A glutamate on a helix is the most distinctive residue of this site, because it faces the binder four positions after a second glutamate and close to a lysine. The target is an AraC-type DNA-binding protein from Bacteroidota, possibly one domain of a longer chain. Structures and binding outcomes alike are computed here, and none has been measured.

The target chain reads: MFTDADLTLDKLAAAIGISKYHLSETLNCYACKTFYQFINELRIERAIQQIQFMCSKALPVNVLTLAFDCGFKAKSSFNQYFKKITGVTPTEYLRTFAGNMNAETI

The starting antibody, as its VH and VL domains, reads: VH: QVQLVQSGAEVKKPGSSVKVSCKASGDTLSKYAISWVRQAPGQGLEWMGGIRTISDFLNYAPKFQDTVTITADKSTNTVYMEMRSLRSEDTAVYYCASNEGLPVLPRWFDPWGQGTLVTVSS VL: QSALTQPASVSGSPGQSITISCTGTSSDIGGYNYVSWYQQHPGKAPKLMIFDVSKRPSGVSNRFSGSKSGNTASLTISGLQVEDEADYYCSSLDRILLGLVFGGGTKLTVL

Predicted starting complex, target first:
């Protein structure tokens, strides 16, 4: 479960029943990514989907709560990875979401 | 190198729906992010949305998010685009296009499918 | 919508160099290094010519080069050939859309 903040390569390999070596090699062969790059991408995908869902329902988004729900241990690392992947912070993205302007800001 | 082969041309009435397929051959679909791009007659290219196939992450352009559904069937190596509530201005060639490296957001497309003409007329 | 602006048409003679411009904003071309260029001949699917601003895919002639400065990307075609006559589209990732935007296209005529 990529939303588990304590997820490791060992835990994921054990959960799907393959060796840690094989899992690492598969990620490198298919995606040219480290385990943590891959998991953080999944966490940011979930964050984008959740923002879009909440904004479509005119519901407020708390960036700190979102970060922890996606599996980050800190808001700062969430903001850093969200910006690395999308080019904007979560707060910047929330401001630009059409039709469902979120009044909650950090 | 992956090749993308799309389903054939469609003629539809306004208000109906269409489902266009995009089959990957020569490689596994899970290595690619697949996008749909349309081109109305005599017009430019318009990105509609895409799917990151390893995670099934969907990202739609806002214009299309209420009428378009993109899905993947990894067992048949095929991505689908279904568009509902068709209007005459939806007449276009619909392309699927791939982005190797599984980027979370699309960056560039190579290869493209051959295109599927969808004609919407009464 | 953050459409990218291209000239409607450009022309050149065989052997000349031409440049096609693509102007956006800080939300797209100015904010990313993810500009690509596509060549499209009539009735055909687009073909990737340049990605990541200036990189060429395998099999694309080194006569095609790309660059950007600020919010404007450029495709330069040197040593023009008759087969270069086609429509050319730029694209960029856009941070507002979290998706791709395309330019309106440029028709290149080789006289």
């Amino acid at each position: 479960m990529f939303t588990d903040a304590d997820l490791t390569l060992d835990k994921l390999a054990a959960a799907i029943g393959i060796s840690k070596y094989h899992l690492s090699e598969t990620l490198n062969c298919y995606a040219c990514k480290t385990f943590y790059q891959f998991i953080n991408e999944l966490r940011i995908e979930r964050a984008i989907q959740q923002i879009q869902f909440m904004c479509s329902k005119a519901l407020p988004v708390n960036v700190l709560t979102l970060a922890f729900d996606c599996g980050f241990k800190a808001k700062s690392s969430f903001n850093q990875y969200f910006k690395k992947i999308t080019g904007v912070t979560p707060t910047e993205y929330l401001r630009t979401f059409a039709g469902n302007m979120n009044a909650e800001t950090i | 190198q992956v090749q993308l082969v799309q389903s054939g041309a469609e003629v539809k009435k306004p208000g109906s729906s269409v489902k266009v397929s995009c089959k990957a051959s020569g490689d596994t679909l899970s290595k690619y992010a697949i996008s749909w791009v349309r081109q109305a007659p005599g017009q430019g290219l318009e990105w509609m949305g895409g799917i990151r196939t390893i995670s099934d992450f969907l990202n739609y352009a806002p214009k299309f998010q209420d009428t378009v559904t993109i899905t993947a069937d990894k067992s048949t190596n095929t991505v689908y685009m279904e568009m509902r509530s068709l209007r005459s201005e939806d007449t276009a060639v619909y392309y699927c296009a791939s982005n190797e490296g599984l980027p979370v957001l699309p960056r560039w497309f190579d290869p493209w499918g051959q295109g599927t003409l969808v004609t919407v007329s009464s | 919508q953050s459409a990218l602006t291209q000239p409607a048409s450009v022309s050149g003679s065989p052997g000349q160099s031409i440049t096609i411009s693509c102007t956006g904003t800080s939300s797209d071309i100015g904010g990313y290094n993810y500009v690509s260029w596509y060549q499209q001949h009539p009735g055909k699917a687009p073909k990737l010519m340049i990605f990541d601003v200036s990189k060429r895919p395998s099999g694309v002639s080194n006569r095609f080069s790309g660059s950007k400065s600020g919010n404007t990307a450029s495709l330069t075609i040197s040593g023009l050939q008759v087969e270069d006559e086609a429509d050319y589209y730029c694209s960029s990732l856009d941070r507002i859309l979290l998706g791709l935007v395309f330019g309106g296209g440029t028709k290149l005529t080789v006289l």

Numbering is sequential along each chain. Binder residues carry the prefix H: or L:, and target residues carry none. The central glutamate is Glu45, its partner is Glu41, and the lysine is Lys33. In the starting model H:Arg52 in CDR-H2 forms salt bridges with Glu41 and Glu45 while lying near the like-charged Lys33. Around it, H:Ser55 hydrogen-bonds to Glu45, H:Phe57 covers Glu45, Ile48 and Gln49, H:Ile54 meets Phe38, and H:Lys31 rests on Tyr30. From CDR-H3, H:Val104 lies against Glu41, Glu45 and Ile85, and H:Leu105 against Thr86. The light chain covers the other side: L:Tyr32 reaches Thr86 and Gly87, L:Arg95 touches Val88, L:Ile96 touches Thr96, and L:Leu98 fills a space between Ile48, Thr86 and Tyr93. This design is the first incumbent.

Against the target, H:F57Y + L:Y32D is predicted to make for a far worse binder. H:Phe57 in CDR-H2 sits on Glu45, Ile48 and Gln49, and L:Tyr32 in CDR-L1 hydrogen-bonds to the backbone of Thr86 and covers Thr86 and Gly87. The mutant yields no reliable binding mode, so its new contacts cannot be read. Asp is smaller than Tyr, lacks the ring and carries a charge, which probably suits this contact poorly; the share due to H:F57Y stays unknown. The incumbent stands.

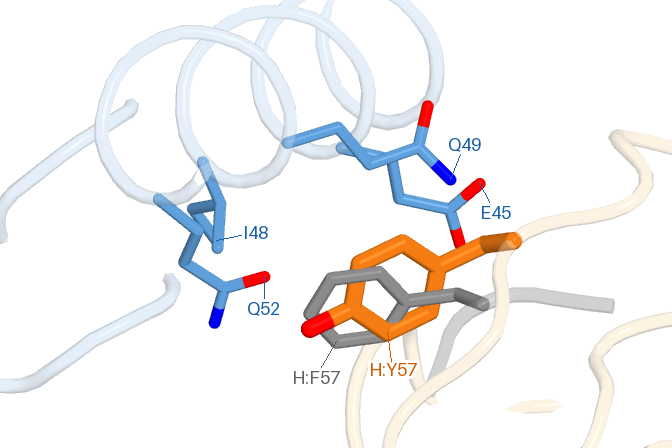
The H:F57Y mutation in close-up, with the old side chain in gray, the new one in orange and target residues Glu45, Ile48, Gln49 and Gln52 in blue. Here and below, any dashes link polar atoms that lie close in one sampled model; the discussion ignores those that don't recur across predictions.

For this binder, L:Y32F + L:R95Q is predicted to hinder binding severely. Phe keeps the ring of L:Tyr32 but loses the hydroxyl, and with it the means to hydrogen-bond to the Thr86 backbone. In CDR-L3, Gln replaces the longer, charged L:Arg95 that lies on Val88. The model does not settle on a trustworthy placement. Loss of the hydroxyl may contribute, but the pair is not separated. The incumbent is retained.

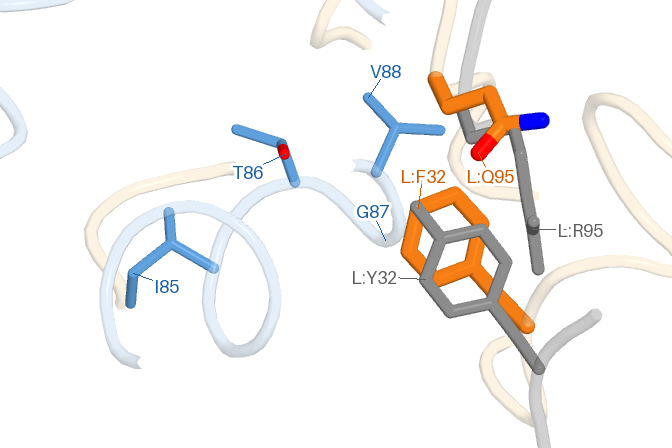
The L:Y32F and L:R95Q mutations beside target residues Ile85, Thr86, Gly87 and Val88.

The sequence containing H:S55P + L:Y32F is predicted to bind the target far more loosely. H:Ser55 in CDR-H2 hydrogen-bonds to Glu45 in the incumbent, and L:Tyr32 again supplies the bond to the Thr86 backbone. Neither Pro nor Phe has a side-chain hydroxyl, so both polar contacts are probably forfeited. No dependable complex emerges to show what replaces them, and the incumbent does not change.

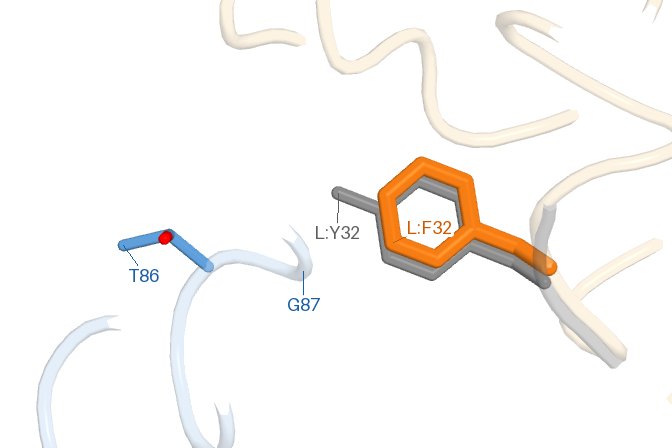
The L:Y32F mutation, with the mutant laid onto the earlier design's pose, near target residues Thr86 and Gly87.

Against the target, L:R95K + L:I96S is predicted to make for a better binder. Both positions lie in CDR-L3. Lys95 keeps the positive charge and the contact with Val88, and Ser96 still touches Thr96 with a smaller, polar side chain. L:Tyr32 gives up its contact with Gly87. Ser may suit the polar Thr96 better than Ile does, although the contacts alone do not account for the gain or divide it between the mutations. Both are carried forward in the new incumbent.

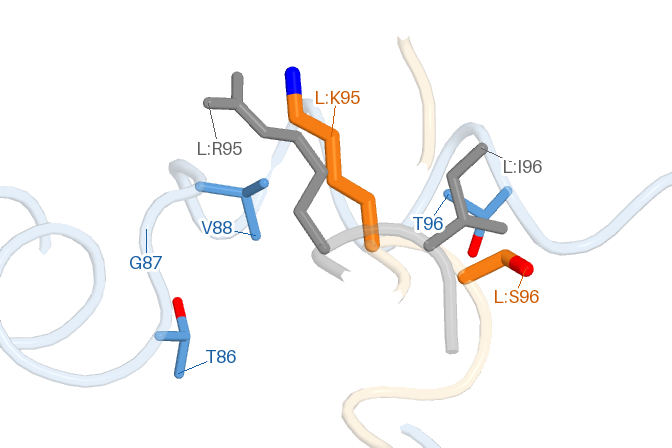
The L:R95K and L:I96S mutations beside target residues Thr86, Gly87, Val88 and Thr96.

For this binder, H:V104E + L:K95L is predicted to hinder binding severely. H:Val104 in CDR-H3 lies against Glu41, Glu45 and Ile85, and L:Lys95 touches Val88. The mutant gives no convincing arrangement on the target. A third acid placed beside Glu41 and Glu45 would be expected to meet like charge, which offers a plausible reason for the loss, while the effect of L:K95L cannot be isolated. The incumbent remains in place.

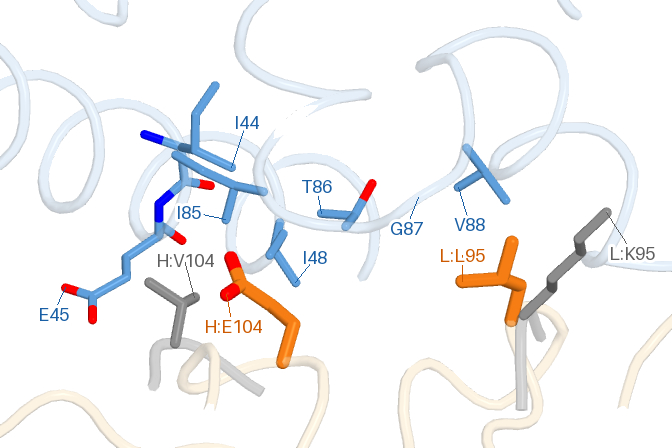
The H:V104E and L:K95L mutations, with the mutant laid onto the earlier design's pose, near target residues Ile44, Glu45, Ile48, Ile85, Thr86, Gly87 and Val88.

The sequence containing H:A33I + H:L58I is predicted to bind the target more tightly. H:Ala33 in CDR-H1 has no lasting contact with the target, and neither has Ile33. In CDR-H2, Ile58 only grazes Gln49, just as Leu58 did. H:Arg52 loses its packing against Glu41 but keeps its salt bridges with Glu41 and Glu45. The contacts do not explain the improvement, and neither mutation is tested alone. Both join the L:R95K and L:I96S mutations in the new incumbent.

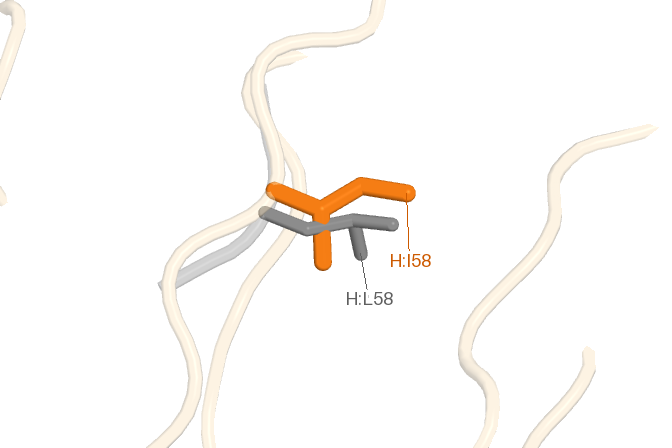
The H:L58I mutation in close-up, with no target residue near enough to be drawn.

Against the target, H:R52K + H:V104G is predicted to make for a far worse binder. Lys keeps the positive charge that H:Arg52 offers to Glu41 and Glu45, whereas Gly removes the side chain that H:Val104 places against those glutamates and Ile85. The binding mode is not resolved with any confidence. The lost hydrophobic bulk in CDR-H3 is a likely contributor, though the joint change proves nothing about either position. The incumbent holds.

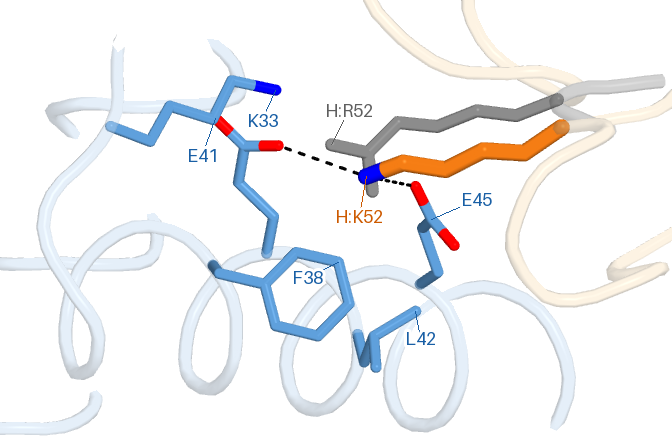
The H:R52K mutation beside target residues Lys33, Phe38, Glu41, Leu42 and Glu45.

For this binder, H:R52K + L:S96Y is predicted to hinder binding. Here the model can be read: Lys52 retains the salt bridges with Glu41 and Glu45, packs against Glu45 and still lies near Lys33. Tyr96 continues to touch Thr96, while H:Leu105 loses its contact with Thr86. The much larger Tyr may disturb the neighbouring surface, but the contacts do not establish this. The incumbent is unchanged.

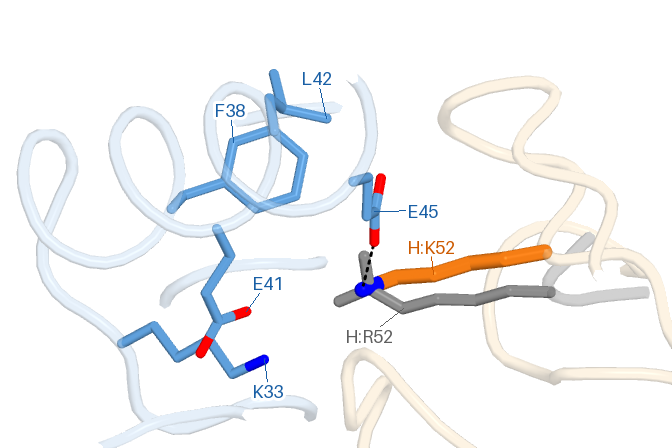
The H:R52K mutation, seen with L:S96Y also present, beside target residues Lys33, Phe38, Glu41, Leu42 and Glu45.

The sequence containing H:L102Y + L:L98R is predicted to bind the target more loosely. In CDR-H3, H:Leu102 rests on Ala31; Tyr102 instead hydrogen-bonds to Glu41 and touches Glu41, Lys84 and Ile85. In CDR-L3, L:Leu98 leaves Ile48 and Thr86, and Arg98 contacts Tyr93, Thr96 and Phe97, with hydrogen bonds to Thr96. The antibody shifts, H:Val104 loses Glu41 and Glu45, and H:Asn59 loses its hydrogen bond to Gln52. The new polar contacts apparently do not repay the lost ones. The incumbent persists.

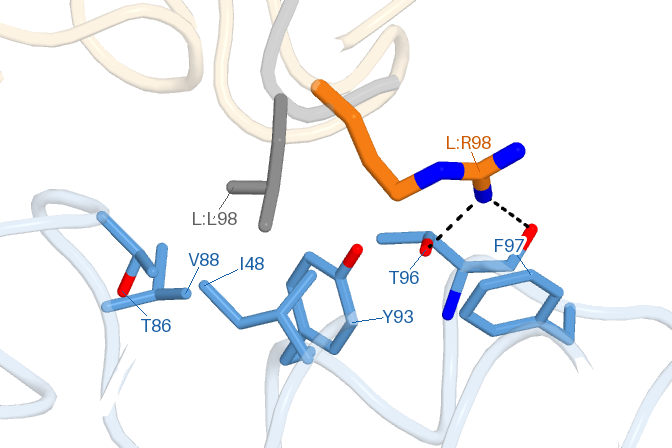
The L:L98R mutation beside target residues Ile48, Thr86, Val88, Tyr93, Thr96 and Phe97.

Against the target, H:S55V + L:L98G is predicted to make for a far worse binder. Val cannot supply the side-chain hydrogen bond that H:Ser55 makes to Glu45, and Gly has no side chain to fill the space between Ile48, Thr86 and Tyr93. The prediction offers no firm interface for the mutant. Both losses are reasonable suspects, and the pair leaves them unweighted. The incumbent is kept.

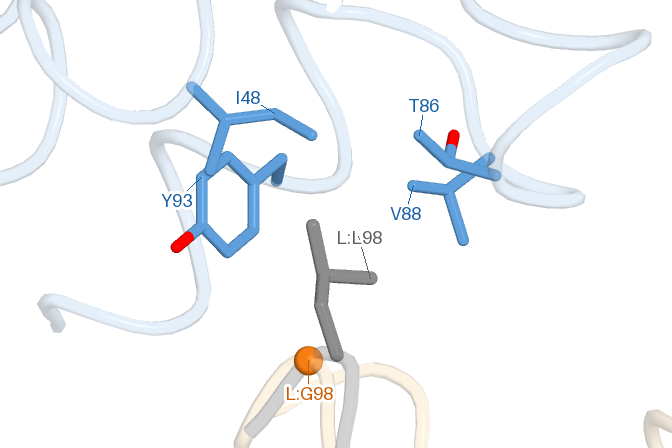
The L:L98G mutation, with the mutant laid onto the earlier design's pose, near target residues Ile48, Thr86, Val88 and Tyr93.

For this binder, H:V104I + L:K95R is predicted to hinder binding. Ile104 preserves the contacts with Glu41, Glu45 and Ile85, and Arg95, the residue of the starting design, still lies on Val88. Charge and hydrophobic character are both conserved, so the listed contacts do not explain the decline. The incumbent continues.

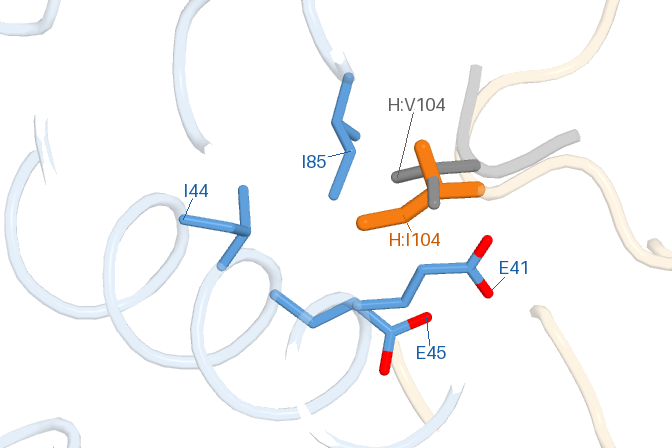
The H:V104I mutation beside target residues Glu41, Ile44, Glu45 and Ile85.

The sequence containing H:I54V + H:V104P is predicted to bind the target far more loosely. In CDR-H2, the shorter Val54 merely brushes Phe38, on which H:Ile54 rests firmly. In CDR-H3, Pro104 keeps Glu45 and Ile85 but loses Glu41. Reduced hydrophobic contact with Phe38 may be part of the cause, alongside the altered CDR-H3. The incumbent is not replaced.

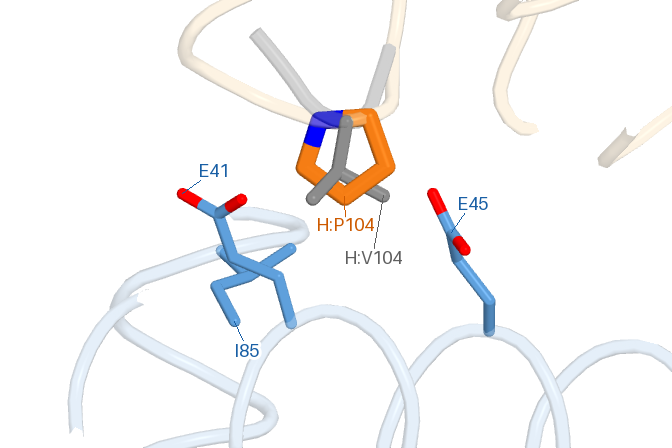
The H:V104P mutation beside target residues Glu41, Glu45 and Ile85.

Against the target, H:R52K + H:L105Y is predicted to make for a far worse binder. Lys52 keeps its salt bridge with Glu45 but loses the one with Glu41, and Tyr105 only skims Ile85 and Thr86, where H:Leu105 packs on Thr86. The antibody moves: H:Ile54 leaves Phe38, H:Leu102 leaves Ala31, and H:Val104 leaves Glu41. H:Pro62 gains Phe97 and Asn100, and H:Lys63 gains the target's Glu104. The larger Tyr probably fits poorly at position 105. The incumbent survives.

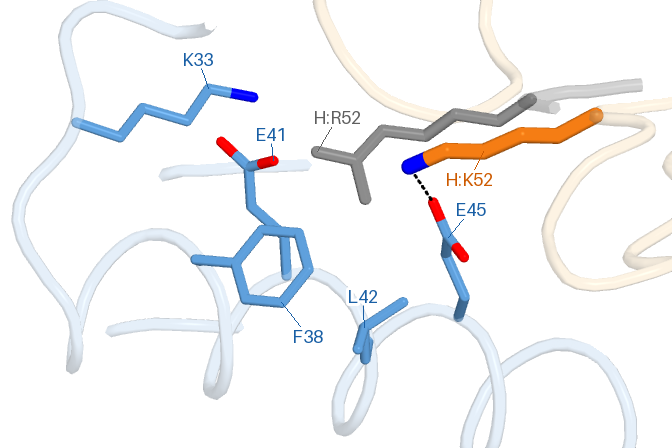
The H:R52K mutation, seen with H:L105Y also present, beside target residues Lys33, Phe38, Glu41, Leu42 and Glu45.

For this binder, L:S96T + L:L98P is predicted to hinder binding severely. Thr adds only a methyl group to L:Ser96, which touches Thr96, whereas Pro replaces the flexible side chain of L:Leu98 among Ile48, Thr86 and Tyr93. The mutant's placement is too uncertain to interpret. Pro probably fills that space less well than Leu, but the contribution of Thr is not excluded. The incumbent stays.

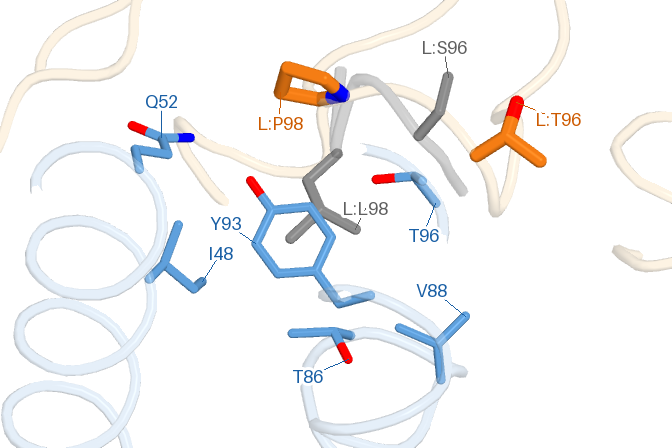
The L:L98P and L:S96T mutations, with the mutant laid onto the earlier design's pose, near target residues Ile48, Gln52, Thr86, Val88, Tyr93 and Thr96.

The sequence containing H:F57V + L:L98P is predicted to bind the target far more loosely. Val lacks the broad aromatic ring that H:Phe57 lays across Glu45, Ile48 and Gln49, and Pro again displaces L:Leu98. No well-defined complex is obtained. Less hydrophobic cover in both chains is a plausible reason, though the two losses remain entangled. The incumbent carries on.

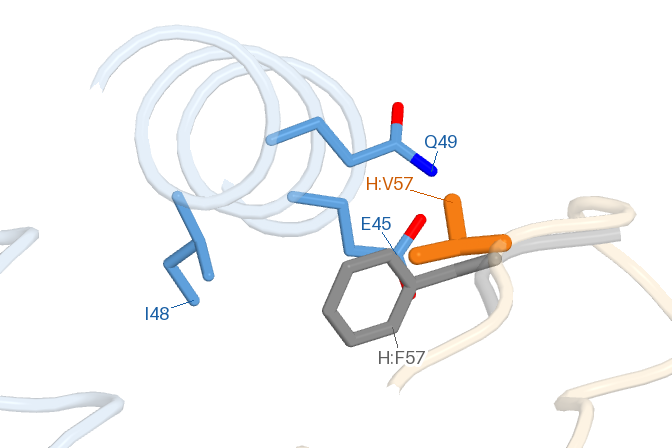
The H:F57V mutation, with the mutant laid onto the earlier design's pose, near target residues Glu45, Ile48 and Gln49.

Against the target, H:L105V + L:Y32S is predicted to make for a far worse binder. Val105 still touches Thr86, but Ser32 makes no lasting contact, so the bond from L:Tyr32 to the Thr86 backbone disappears. The pose shifts, H:Val104 loses Glu45, and L:Ser96 loses Thr96. Ser has a hydroxyl but is probably too short to replace Tyr. The incumbent is again retained.

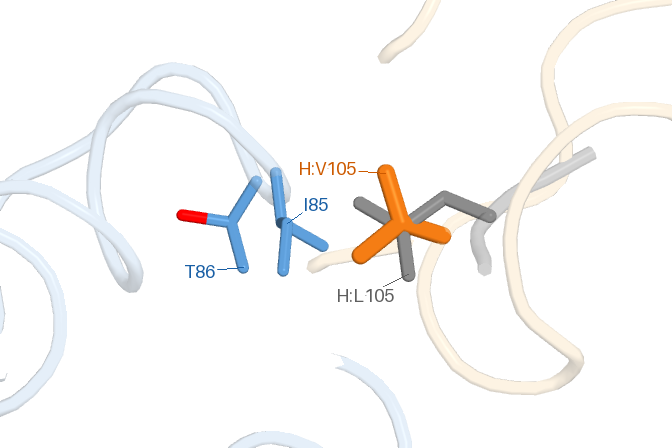
The H:L105V mutation beside target residues Ile85 and Thr86.

For this binder, H:R52Y + L:K95L is predicted to hinder binding severely. Tyr cannot provide the positive charge with which H:Arg52 engages Glu41 and Glu45, and Leu removes the charge of L:Lys95 beside Val88. The model commits to no clear pose. Loss of the salt bridges is a probable factor, but not an isolated one. The incumbent is not displaced.

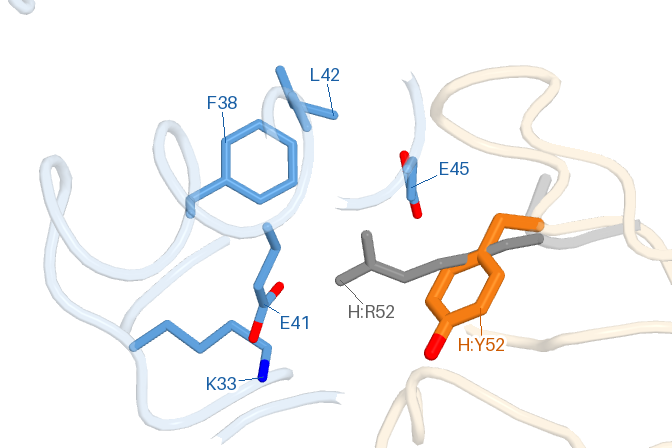
The H:R52Y mutation, with the mutant laid onto the earlier design's pose, near target residues Lys33, Phe38, Glu41, Leu42 and Glu45.

The overall best is therefore the mutant that combines L:R95K + L:I96S with H:A33I + H:L58I. It is predicted to bind far better than the starting design, through an interface modelled with moderate confidence.

The final antibody reads: VH: QVQLVQSGAEVKKPGSSVKVSCKASGDTLSKYIISWVRQAPGQGLEWMGGIRTISDFINYAPKFQDTVTITADKSTNTVYMEMRSLRSEDTAVYYCASNEGLPVLPRWFDPWGQGTLVTVSS VL: QSALTQPASVSGSPGQSITISCTGTSSDIGGYNYVSWYQQHPGKAPKLMIFDVSKRPSGVSNRFSGSKSGNTASLTISGLQVEDEADYYCSSLDKSLLGLVFGGGTKLTVL

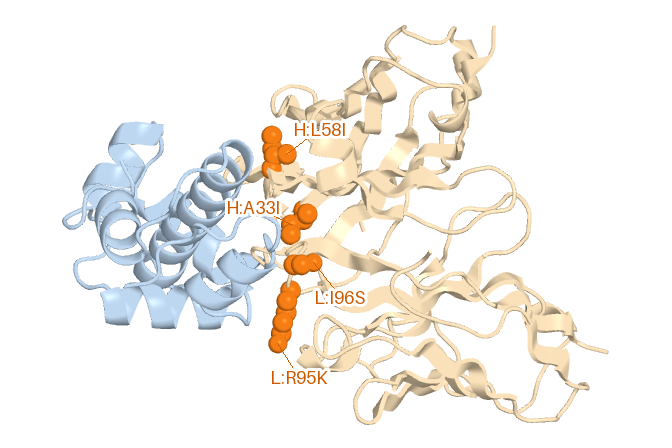
The whole final complex, with the target in pale blue, the binder in pale orange and the side chains that differ from the start as orange spheres.

The predictions favor a binder that answers the acidic pair with positive charge and surrounds it with close hydrophobic contact. At H:52, Arg is the preferred residue; Lys can keep the salt bridges, yet every mutant carrying it is predicted to be worse, always with a second mutation. At H:104, Val is favored over Glu, Gly, Ile and Pro, so a modest hydrophobic side chain seems suitable and an added acid inadvisable. H:55 appears to want the small hydroxyl of Ser for Glu45, and H:57 the plain aromatic ring of Phe.

On the light chain, L:32 favors Tyr, with both its ring and its hydroxyl, and L:98 favors Leu over Arg, Gly or Pro. Lys at L:95 and Ser at L:96 belong to the best design, although their separate effects are unknown. H:105 favors Leu over Tyr or Val, and H:54 and H:102 seem best left as Ile and Leu, on thinner evidence. The benefit of Ile at H:33 and H:58 is predicted without a contact to explain it. Because every mutant changes two positions, these preferences are expected tendencies, not isolated effects.